User: The target is a DUF6957 family protein from Pseudomonas, possibly one domain of it: MSQRFPQKPYCLIRDWTIFHIEVTADELSKVHATGQLPMVVFAHSVAEDSQGRFERGDWVRSTMCTSFNEGVLFETRNTVYALIGPGHEQPATLKEVFSFC

The starting design is a 66-residue minibinder: SLFERVLEVAERIGGEEVRRVFEENREEAEELLRLAEAPARRNPSFFYSFENLVFYYELLYIHFVP

Predicted starting complex, target first:
């Protein structure tokens, strides 16, 4: 870890899927109003979590995306998820997002 | 309950008006959050974190608030 900069927490994840939340135009406007995108990521395996919130090998589901940089860094308000290895993207309904485990 | 925790977040972030909308839709909101409660047994410190509670608040907000 770089000691010279305050760091936003990071989480390295494997076997990940980005879910695009199916939203209406009005719902999308609400998401954008908070500087976010209607996307979450789920991973079957955490490789490393900077704050120890997850043990290595645990699953994780992110909160709402604020930025997604070129397929590598999936950023949320409080965490940068670094996407390791291959993954997938697919749509999800809002109801389905509540049930991700 | 997770819903009661999310209502506290709703009042804090969205104010009494948003809290009231969630309460007016309590039955459906509680059913949606019930789907999320199984994961809580695996990592309750994350599940009840403010970050995650805000996430559920935001999902309910986009679903219920006009």
């Amino acid at each position: 870890m770089s000691q010279r900069f305050p760091q936003k927490p990071y989480c390295l994840i494997r076997d990940w899927t980005i879910f695009h939340i199916e939203v209406t135009a009005d719902e999308l406007s609400k998401v954008h109003a908070t500087g976010q995108l209607p996307m979450v990521v789920f991973a079957h395996s955490v490789a490393e979590d900077s704050q120890g919130r997850f043990e290595r090998g645990d699953w994780v589901r992110s909160t709402m995306c604020t930025s997604f940089n070129e397929g590598v860094l999936f950023e949320t308000r409080n965490t940068v998820y670094a996407l390791i290895g291959p993954g997938h993207e697919q749509p999800a309904t809002l109801k389905e997002v509540f049930s991700f485990c | 309950s997770l819903f009661e925790r999310v209502l506290e977040v709703a009042e804090r972030i969205g104010g009494e008006e948003v809290r009231r909308v969630f309460e007016e839709n309590r039955e459906e909101a509680e059913e949606l959050l019930r789907l999320a409660e199984a994961p809580a047994r695996r990592n309750p410190s994350f599940f009840y974190s403010f970050e995650n509670l805000v996430f559920y608040y935001e999902l309910l907000y986009i679903h219920f608030v006009p």

Where do they meet?

Reply: Everything said here about structure and binding is computed, not measured. The binder's fourth helix supplies most of the interface. Its Phe55 lies against target Val40, Arg61, Thr63, Met64 and Val97, while its Tyr56, Leu59 and Leu60 gather around target Phe98, joined by Leu32, Leu33 and Leu35 from the binder's second helix. Binder Phe46, in the third helix, meets target Phe54. Polar links reach target Lys30, Gln36, Arg53, Arg61 and Arg77.

Each step mutates the template, meaning the best binder so far.

User: E51D and L59K change a glutamate touching target Asn78 and a leucine touching target Phe98. Do they leave predicted affinity intact?

Reply: No, it is predicted to drop sharply. The binder cannot be placed reliably, so its new contacts are unknown. A charged lysine probably suits the oily surroundings of target Phe98 poorly, though the shorter acid could contribute.

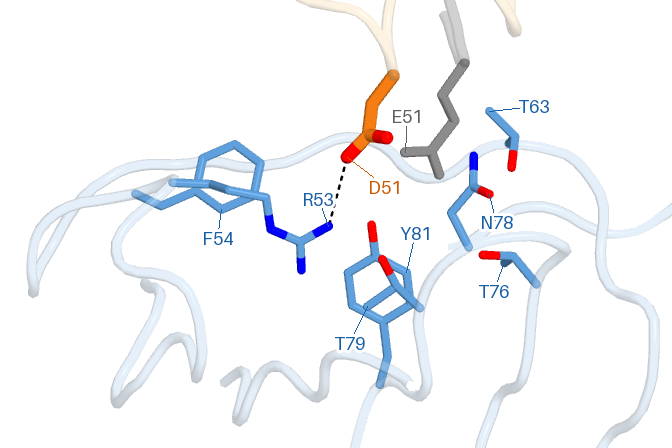
E51D near target Arg53, Thr63 and Asn78, with the old side chain gray, the new one orange and target residues blue. The close-ups each come from a single predicted structure, whose polar contacts are dashed; the discussion ignores those that don't recur across predictions.

User: Binder Leu35 touches target Lys95, Phe98 and Ser99, and binder Phe46 touches target Phe54. How does binding shift, if at all, with L35F and F46M?

Reply: Predicted binding shifts far downward. The new phenylalanine keeps target Phe98 and Ser99, and the methionine keeps target Phe54, but binder Phe55 loses target Val40 and Met64. Giving up the ring at binder position 46 may matter, but neither mutation is isolated.

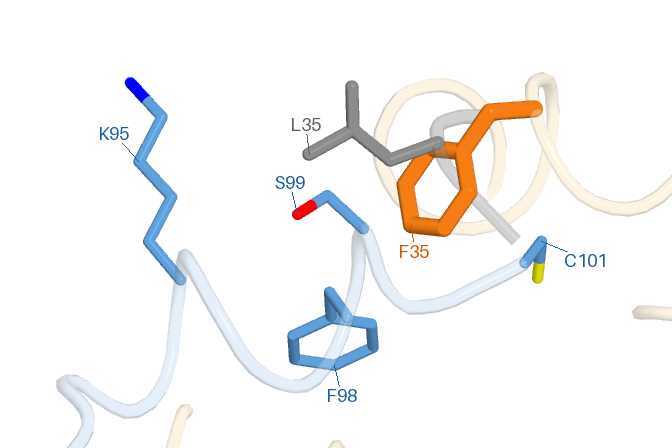
L35F beside target Lys95, Phe98 and Ser99.

User: Rate V54W with L59Y. The valine only grazes target Arg77, and the leucine rests on target Phe98.

Reply: Very harmful, the predictions suggest. The tryptophan reaches target Thr63, Arg77 and Asn78, and the tyrosine meets target Leu94 and Phe98. Binder Phe55 loses target Met64, so the added bulk may disturb how the fourth helix sits.

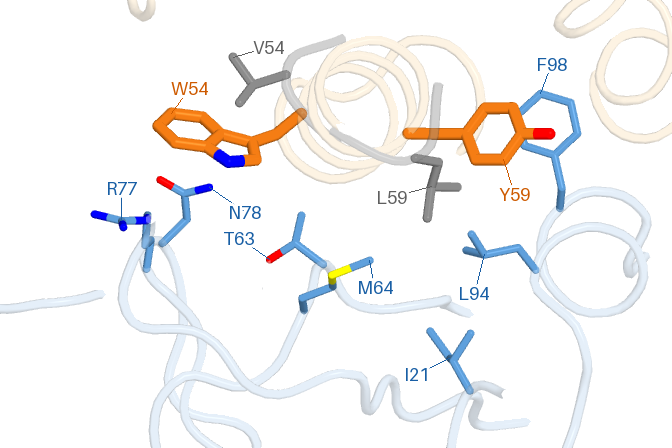
L59Y and V54W among target Thr63, Arg77, Leu94 and Phe98.

User: Binder Phe46 meets target Phe54, while binder Tyr56 hydrogen-bonds to target Arg61 and touches Phe98. True or false: with F46S and Y56L, the binder binds less well than the template.

Reply: True, it is predicted to bind far less well. The serine hydrogen-bonds to target Asp58 and touches Trp59. The leucine keeps target Phe98 but has no hydroxyl for Arg61. The new polar link apparently cannot replace what the aromatic side chains provide.

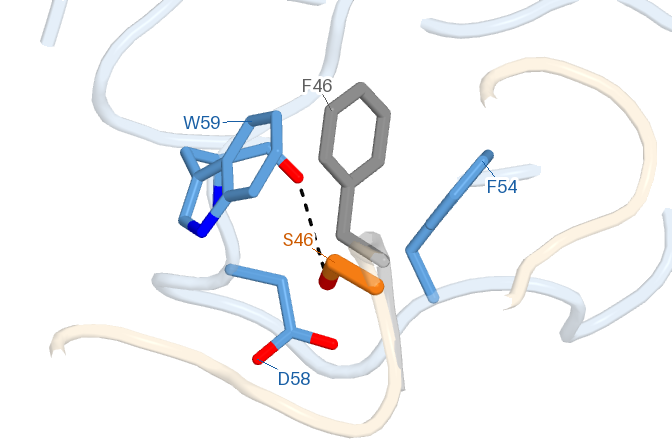
F46S near target Phe54, Asp58 and Trp59, with the old binder laid onto the new pose.

User: F55Q and L59I alter the ring lying among target Val40, Arg61, Thr63, Met64 and Val97, and the leucine on target Phe98. Is binding better or worse than the template's?

Reply: Far worse, by prediction, and no dependable bound arrangement emerges. Polar glutamine is plausibly a poor substitute for a ring in that partly hydrophobic site, although isoleucine's different branching may also hurt.

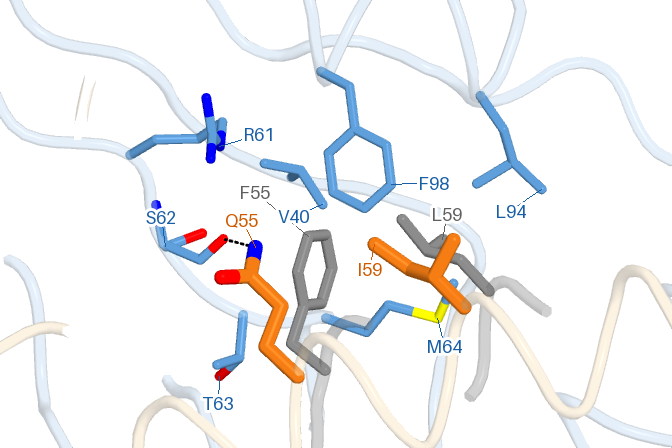
F55Q and L59I among target Val40, Arg61, Met64 and Phe98.

User: F46A and Y56L replace the ring on target Phe54 and the tyrosine on target Arg61 and Phe98. Does affinity stay intact?

Reply: No, predicted affinity drops. The alanine just brushes target Asp58 and Trp59, and the leucine retains only target Phe98. Binder Leu33 and Leu35 both lose that target ring, suggesting that the second helix sits more loosely.

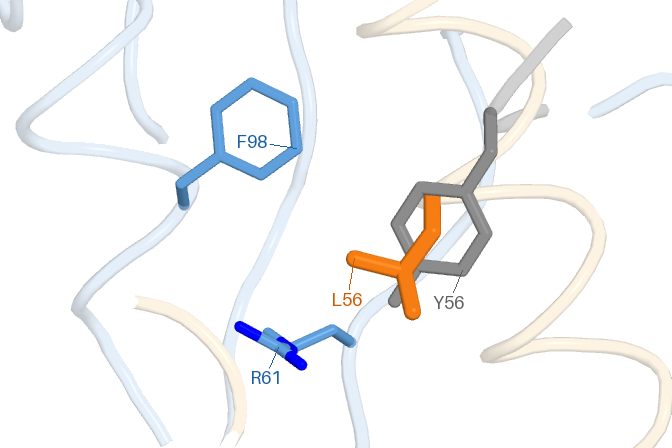
Y56L beside target Arg61 and Phe98.

User: Binder Asn43, in a loop, hydrogen-bonds to the backbone of target Arg53, and binder Glu51 touches target Asn78. Can you tell me how binding shifts with N43M and E51Y?

Reply: It shifts downward in the prediction. The methionine lies against target Trp59, and the tyrosine against target Arg53 and Asn78. These contacts may not repay the lost hydrogen bond, or the separation of binder Phe55 from target Val40 and Met64.

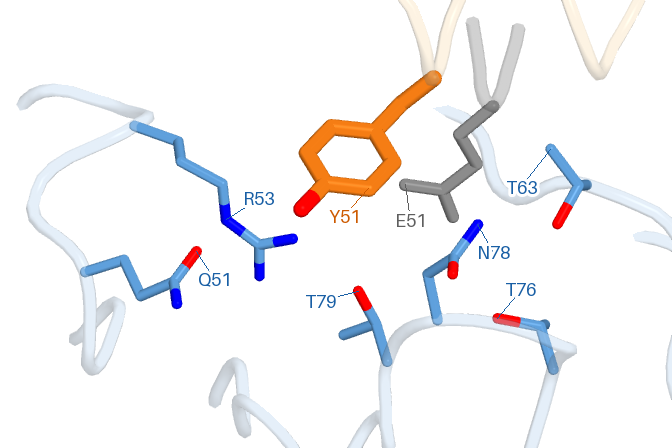
E51Y near target Arg53 and Asn78.

User: Rate P39V with Y56L. The proline, in the second helix, touches target Trp59 and Cys101, and the tyrosine engages target Arg61 and Phe98.

Reply: Most likely neutral for predicted binding, so the template stays. The valine meets target Ser99 and Cys101, the leucine keeps target Phe98, and binder Ala36 and Phe47 gain target Cys101. The tyrosine's hydrogen bond seems either dispensable or compensated here, which casts suspicion on losing binder Phe46 in the earlier Y56L pairs.

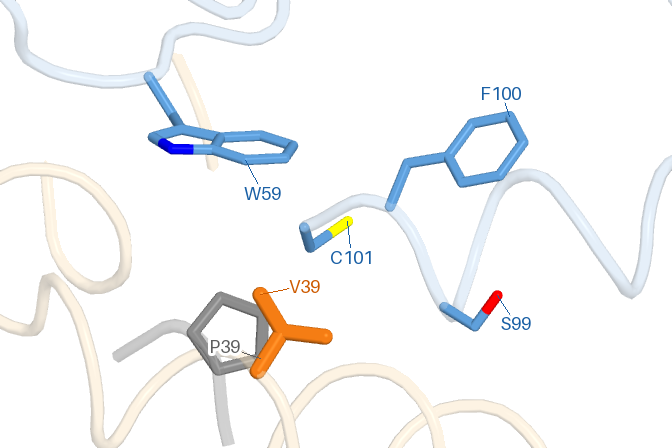
P39V near target Trp59, Ser99 and Cys101.

User: L35F and P39R change the leucine on target Lys95, Phe98 and Ser99 and the proline on target Trp59 and Cys101. True or false: binding falls below the template's.

Reply: False; it is predicted to bind about as well, and the template is unchanged. The phenylalanine skims target Ser99, and the arginine touches target Cys101. Both binder positions seem tolerant, hinting that F46M may be the costly half of the earlier L35F pair.

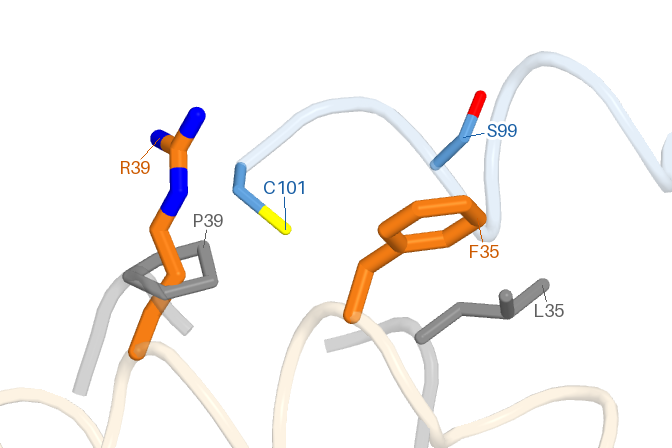
P39R and L35F near target Ser99 and Cys101, with the old binder laid onto the new pose.

User: Binder Leu33 and Leu59 both touch target Phe98. Tell me whether L33I with L59M binds better or worse.

Reply: Worse, as modelled. The isoleucine has no lasting target contact, while the methionine reaches target Ile21, Met64, Leu94 and Phe98. Binder Leu35 also loses target Phe98 and Ser99, so thinner coverage of that ring may outweigh the methionine's reach.

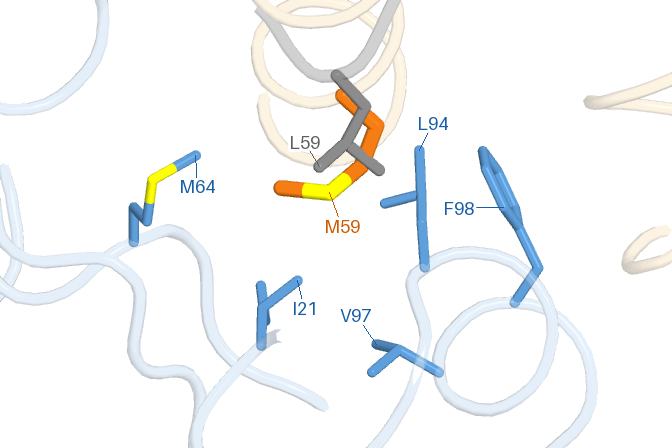
L59M among target Ile21, Met64, Leu94 and Phe98.

User: E51H and L59W replace the glutamate on target Asn78 and the leucine on target Phe98. Is affinity preserved?

Reply: No, computed affinity falls. The histidine touches target Phe54 and hydrogen-bonds to the backbone of target Arg61. The tryptophan spreads across target Ile21, Val23, Pro38, Met64, Leu94 and Phe98. Its bulk may displace neighbours, since binder Phe55 loses target Met64 and binder Tyr56 loses its hydrogen bond.

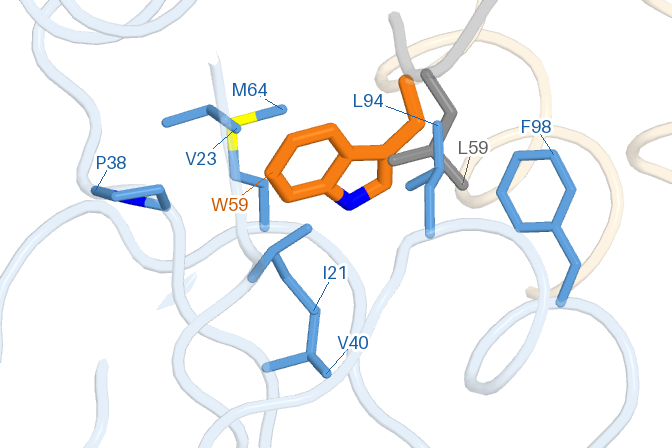
L59W among target Ile21, Val23, Pro38 and Phe98.

User: Binder Ile62 touches target Val31 and Leu94, and its backbone, like that of binder Val65 in the tail, hydrogen-bonds to target Lys30. How does binding move, if at all, with I62V and V65M?

Reply: Downward, according to the prediction. Those contacts all survive, and the new valine adds target Glu27. Others rearrange farther away, but the contacts do not clearly explain the decline.

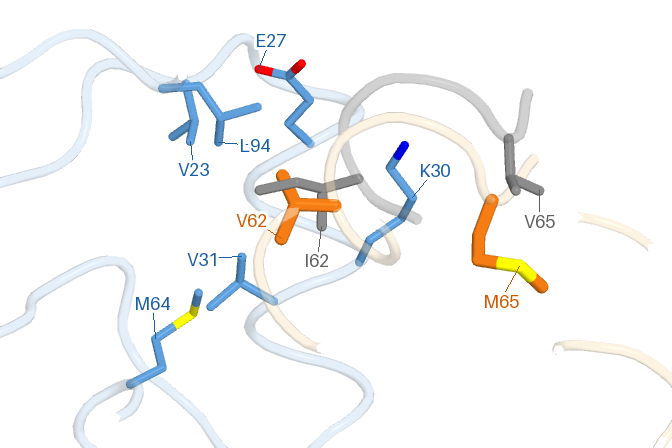
I62V and V65M near target Glu27, Lys30, Val31 and Leu94.

User: How would you rate E51N with P66E? The glutamate touches target Asn78, and the terminal proline grazes target Lys30.

Reply: Most likely harmful to predicted binding. The asparagine hydrogen-bonds to the backbone of target Arg61, while the new terminal glutamate hardly engages target Lys30. Binder Phe46 loses target Phe54 and binder Phe55 loses target Val40 and Met64, so altered aromatic packing may contribute.

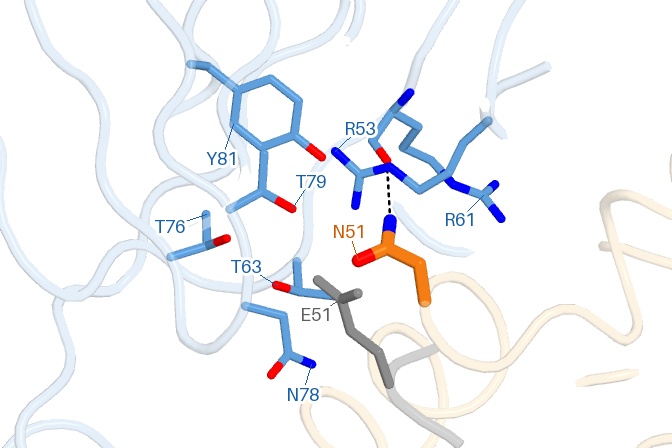
E51N near target Arg61, Thr63 and Asn78.

User: Binder Glu4, in the first helix, has no persistent target contact, and binder Pro39 touches target Trp59 and Cys101. True or false: with E4R and P39A, the binder binds less well than the template.

Reply: False; it is predicted to bind better, and this becomes the template. The arginine has no regular partner on the target either, the alanine keeps target Cys101, and binder Glu51 gains a salt bridge to target Arg53. Alanine suits helices better than proline, but the pairs with valine or arginine there bring no gain. Its small size or the charge reversal at binder position 4 could matter; the two mutations cannot be separated.

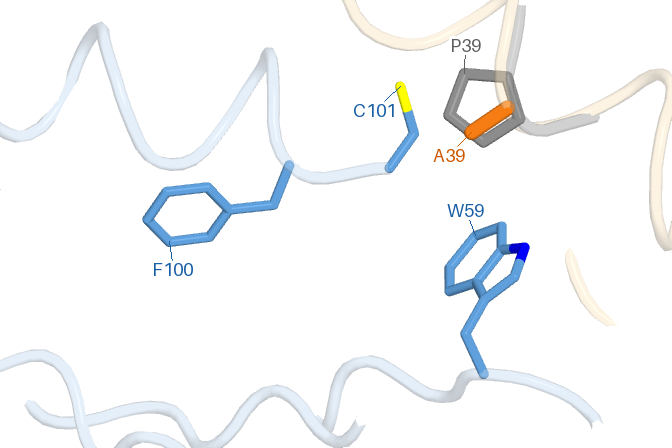
P39A near target Trp59 and Cys101.

User: In this template, binder Leu35 touches target Ser99, and binder Ile62 touches target Glu27 and Val31, with a backbone hydrogen bond to target Lys30. Do L35A and I62G leave binding better or worse?

Reply: Far worse, as predicted. The alanine still meets target Ser99, but the glycine scarcely reaches target Glu27 and Lys30. Glycine removes a hydrophobic side chain and tends to fray helices, making it the likelier cause.

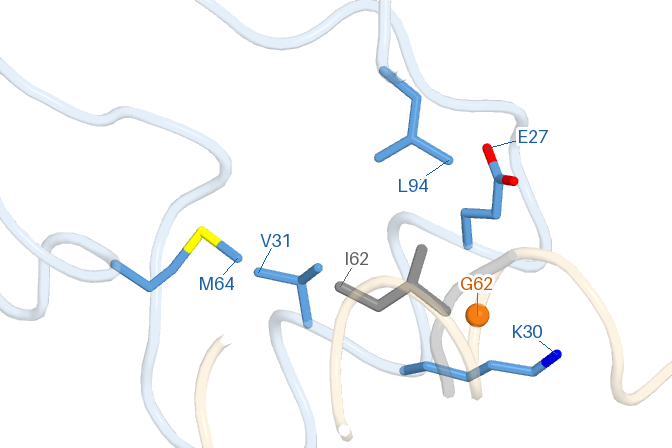
I62G near target Glu27, Lys30 and Val31.

User: L35F and V65Q change the leucine on target Ser99 and the valine whose backbone bonds to target Lys30. Do they leave affinity intact?

Reply: Predicted affinity actually increases, and both mutations join the template. The phenylalanine keeps target Ser99. The glutamine hydrogen-bonds to the backbone of target Asp26 and lies along target Asp26, Glu27 and Lys30. Binder Phe47 also gains target Cys101, and binder Leu59 gains target Val97. A long polar side chain plausibly suits the charged target helix beside the tail, though the credit belongs to the pair.

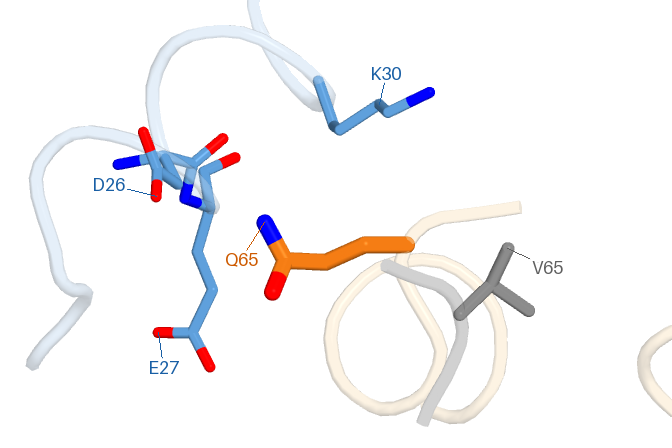
V65Q beside target Asp26, Glu27 and Lys30.

User: Binder Glu51 now hydrogen-bonds to target Asn78. Binder Glu58 bonds to target Gln36 and the Met64 backbone, and forms a salt bridge with target Arg77. How does binding shift, if at all, with E51D and E58N?

Reply: Predicted binding doesn't appreciably shift, so the template stays. The aspartate keeps target Asn78 and forms its own salt bridge with target Arg77, while the asparagine only brushes target Gln36 and Met64. One acid may be covering for the other. This tolerance also points toward L59K as the problem in the first step, albeit on a different template.

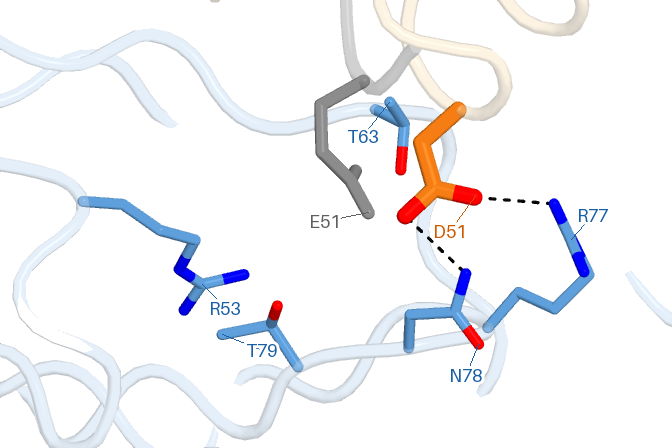
E51D near target Arg77 and Asn78.

User: Rate Y56F with I62N. The tyrosine engages target Arg61 and Phe98, and the isoleucine now touches target Glu27, Val31, Met64 and Leu94.

Reply: Very harmful, by prediction, with no trustworthy placement of the binder. Since an earlier variant tolerates losing the tyrosine's hydroxyl, the likelier cause is polar asparagine facing a mostly hydrophobic patch.

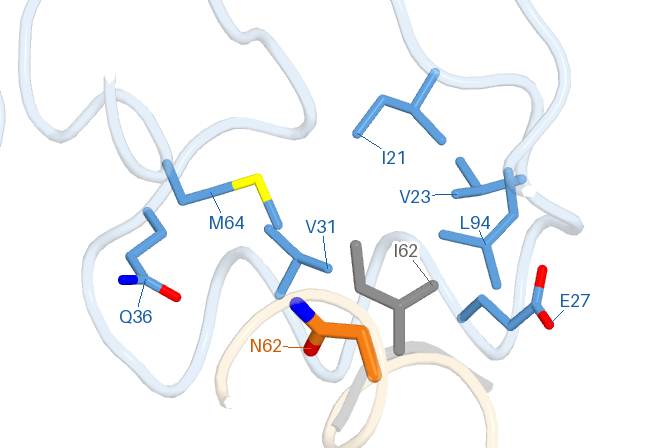
I62N among target Glu27, Val31, Met64 and Leu94.

User: Binder Val54 touches target Thr63, and binder Leu59 touches target Leu94, Val97 and Phe98. Is binding better or worse with V54A and L59P?

Reply: It is expected to be far worse, and the complex is too uncertain to read contacts from. Proline probably distorts the fourth helix, while both mutations trim hydrophobic surface.

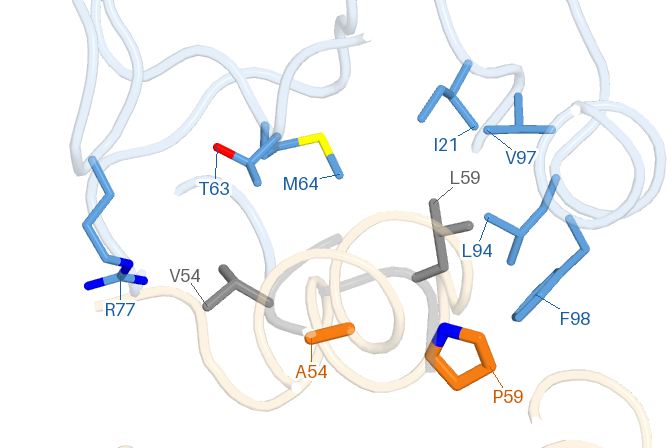
L59P and V54A near target Thr63, Leu94, Val97 and Phe98, with the variant laid onto the earlier design's pose.

User: Which design is best overall?

Reply: The one carrying E4R, L35F, P39A and V65Q, which has a confidently modelled interface and is predicted to bind far better than the start: SLFRRVLEVAERIGGEEVRRVFEENREEAEELLRFAEAAARRNPSFFYSFENLVFYYELLYIHFQP

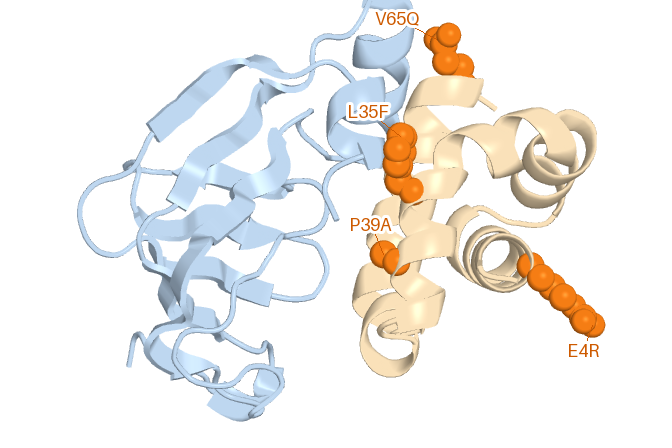
The whole final complex, with the target pale blue, the binder pale orange and side chains that differ from the start as orange spheres.

User: What does this target want from a binder?

Reply: The predictions favor an unbroken helix with a hydrophobic face: binder Phe55 against target Arg61, Thr63 and Val97, binder Leu59 against target Leu94, Val97 and Phe98, and binder Ile62 against target Val31, Met64 and Leu94. Every pair that changes one of these fares worse, as does every pair changing binder Leu33, beside target Phe98, or aromatic binder Phe46, which ends up against target Trp59. Because the mutations come in pairs, individual preferences remain inferences.

Around that core, the predictions favor an acid within reach of target Arg77 and, on the binder, a small alanine at 39 and a polar glutamine at 65. Binder positions 35, 39 and 56 accept some variety. The predictions argue against charge, proline or large rings at binder position 59, a polar replacement at 55, and smaller or polar residues at 62. Fit appears to matter more than reach, since larger side chains that touch more of the target often lower predicted binding.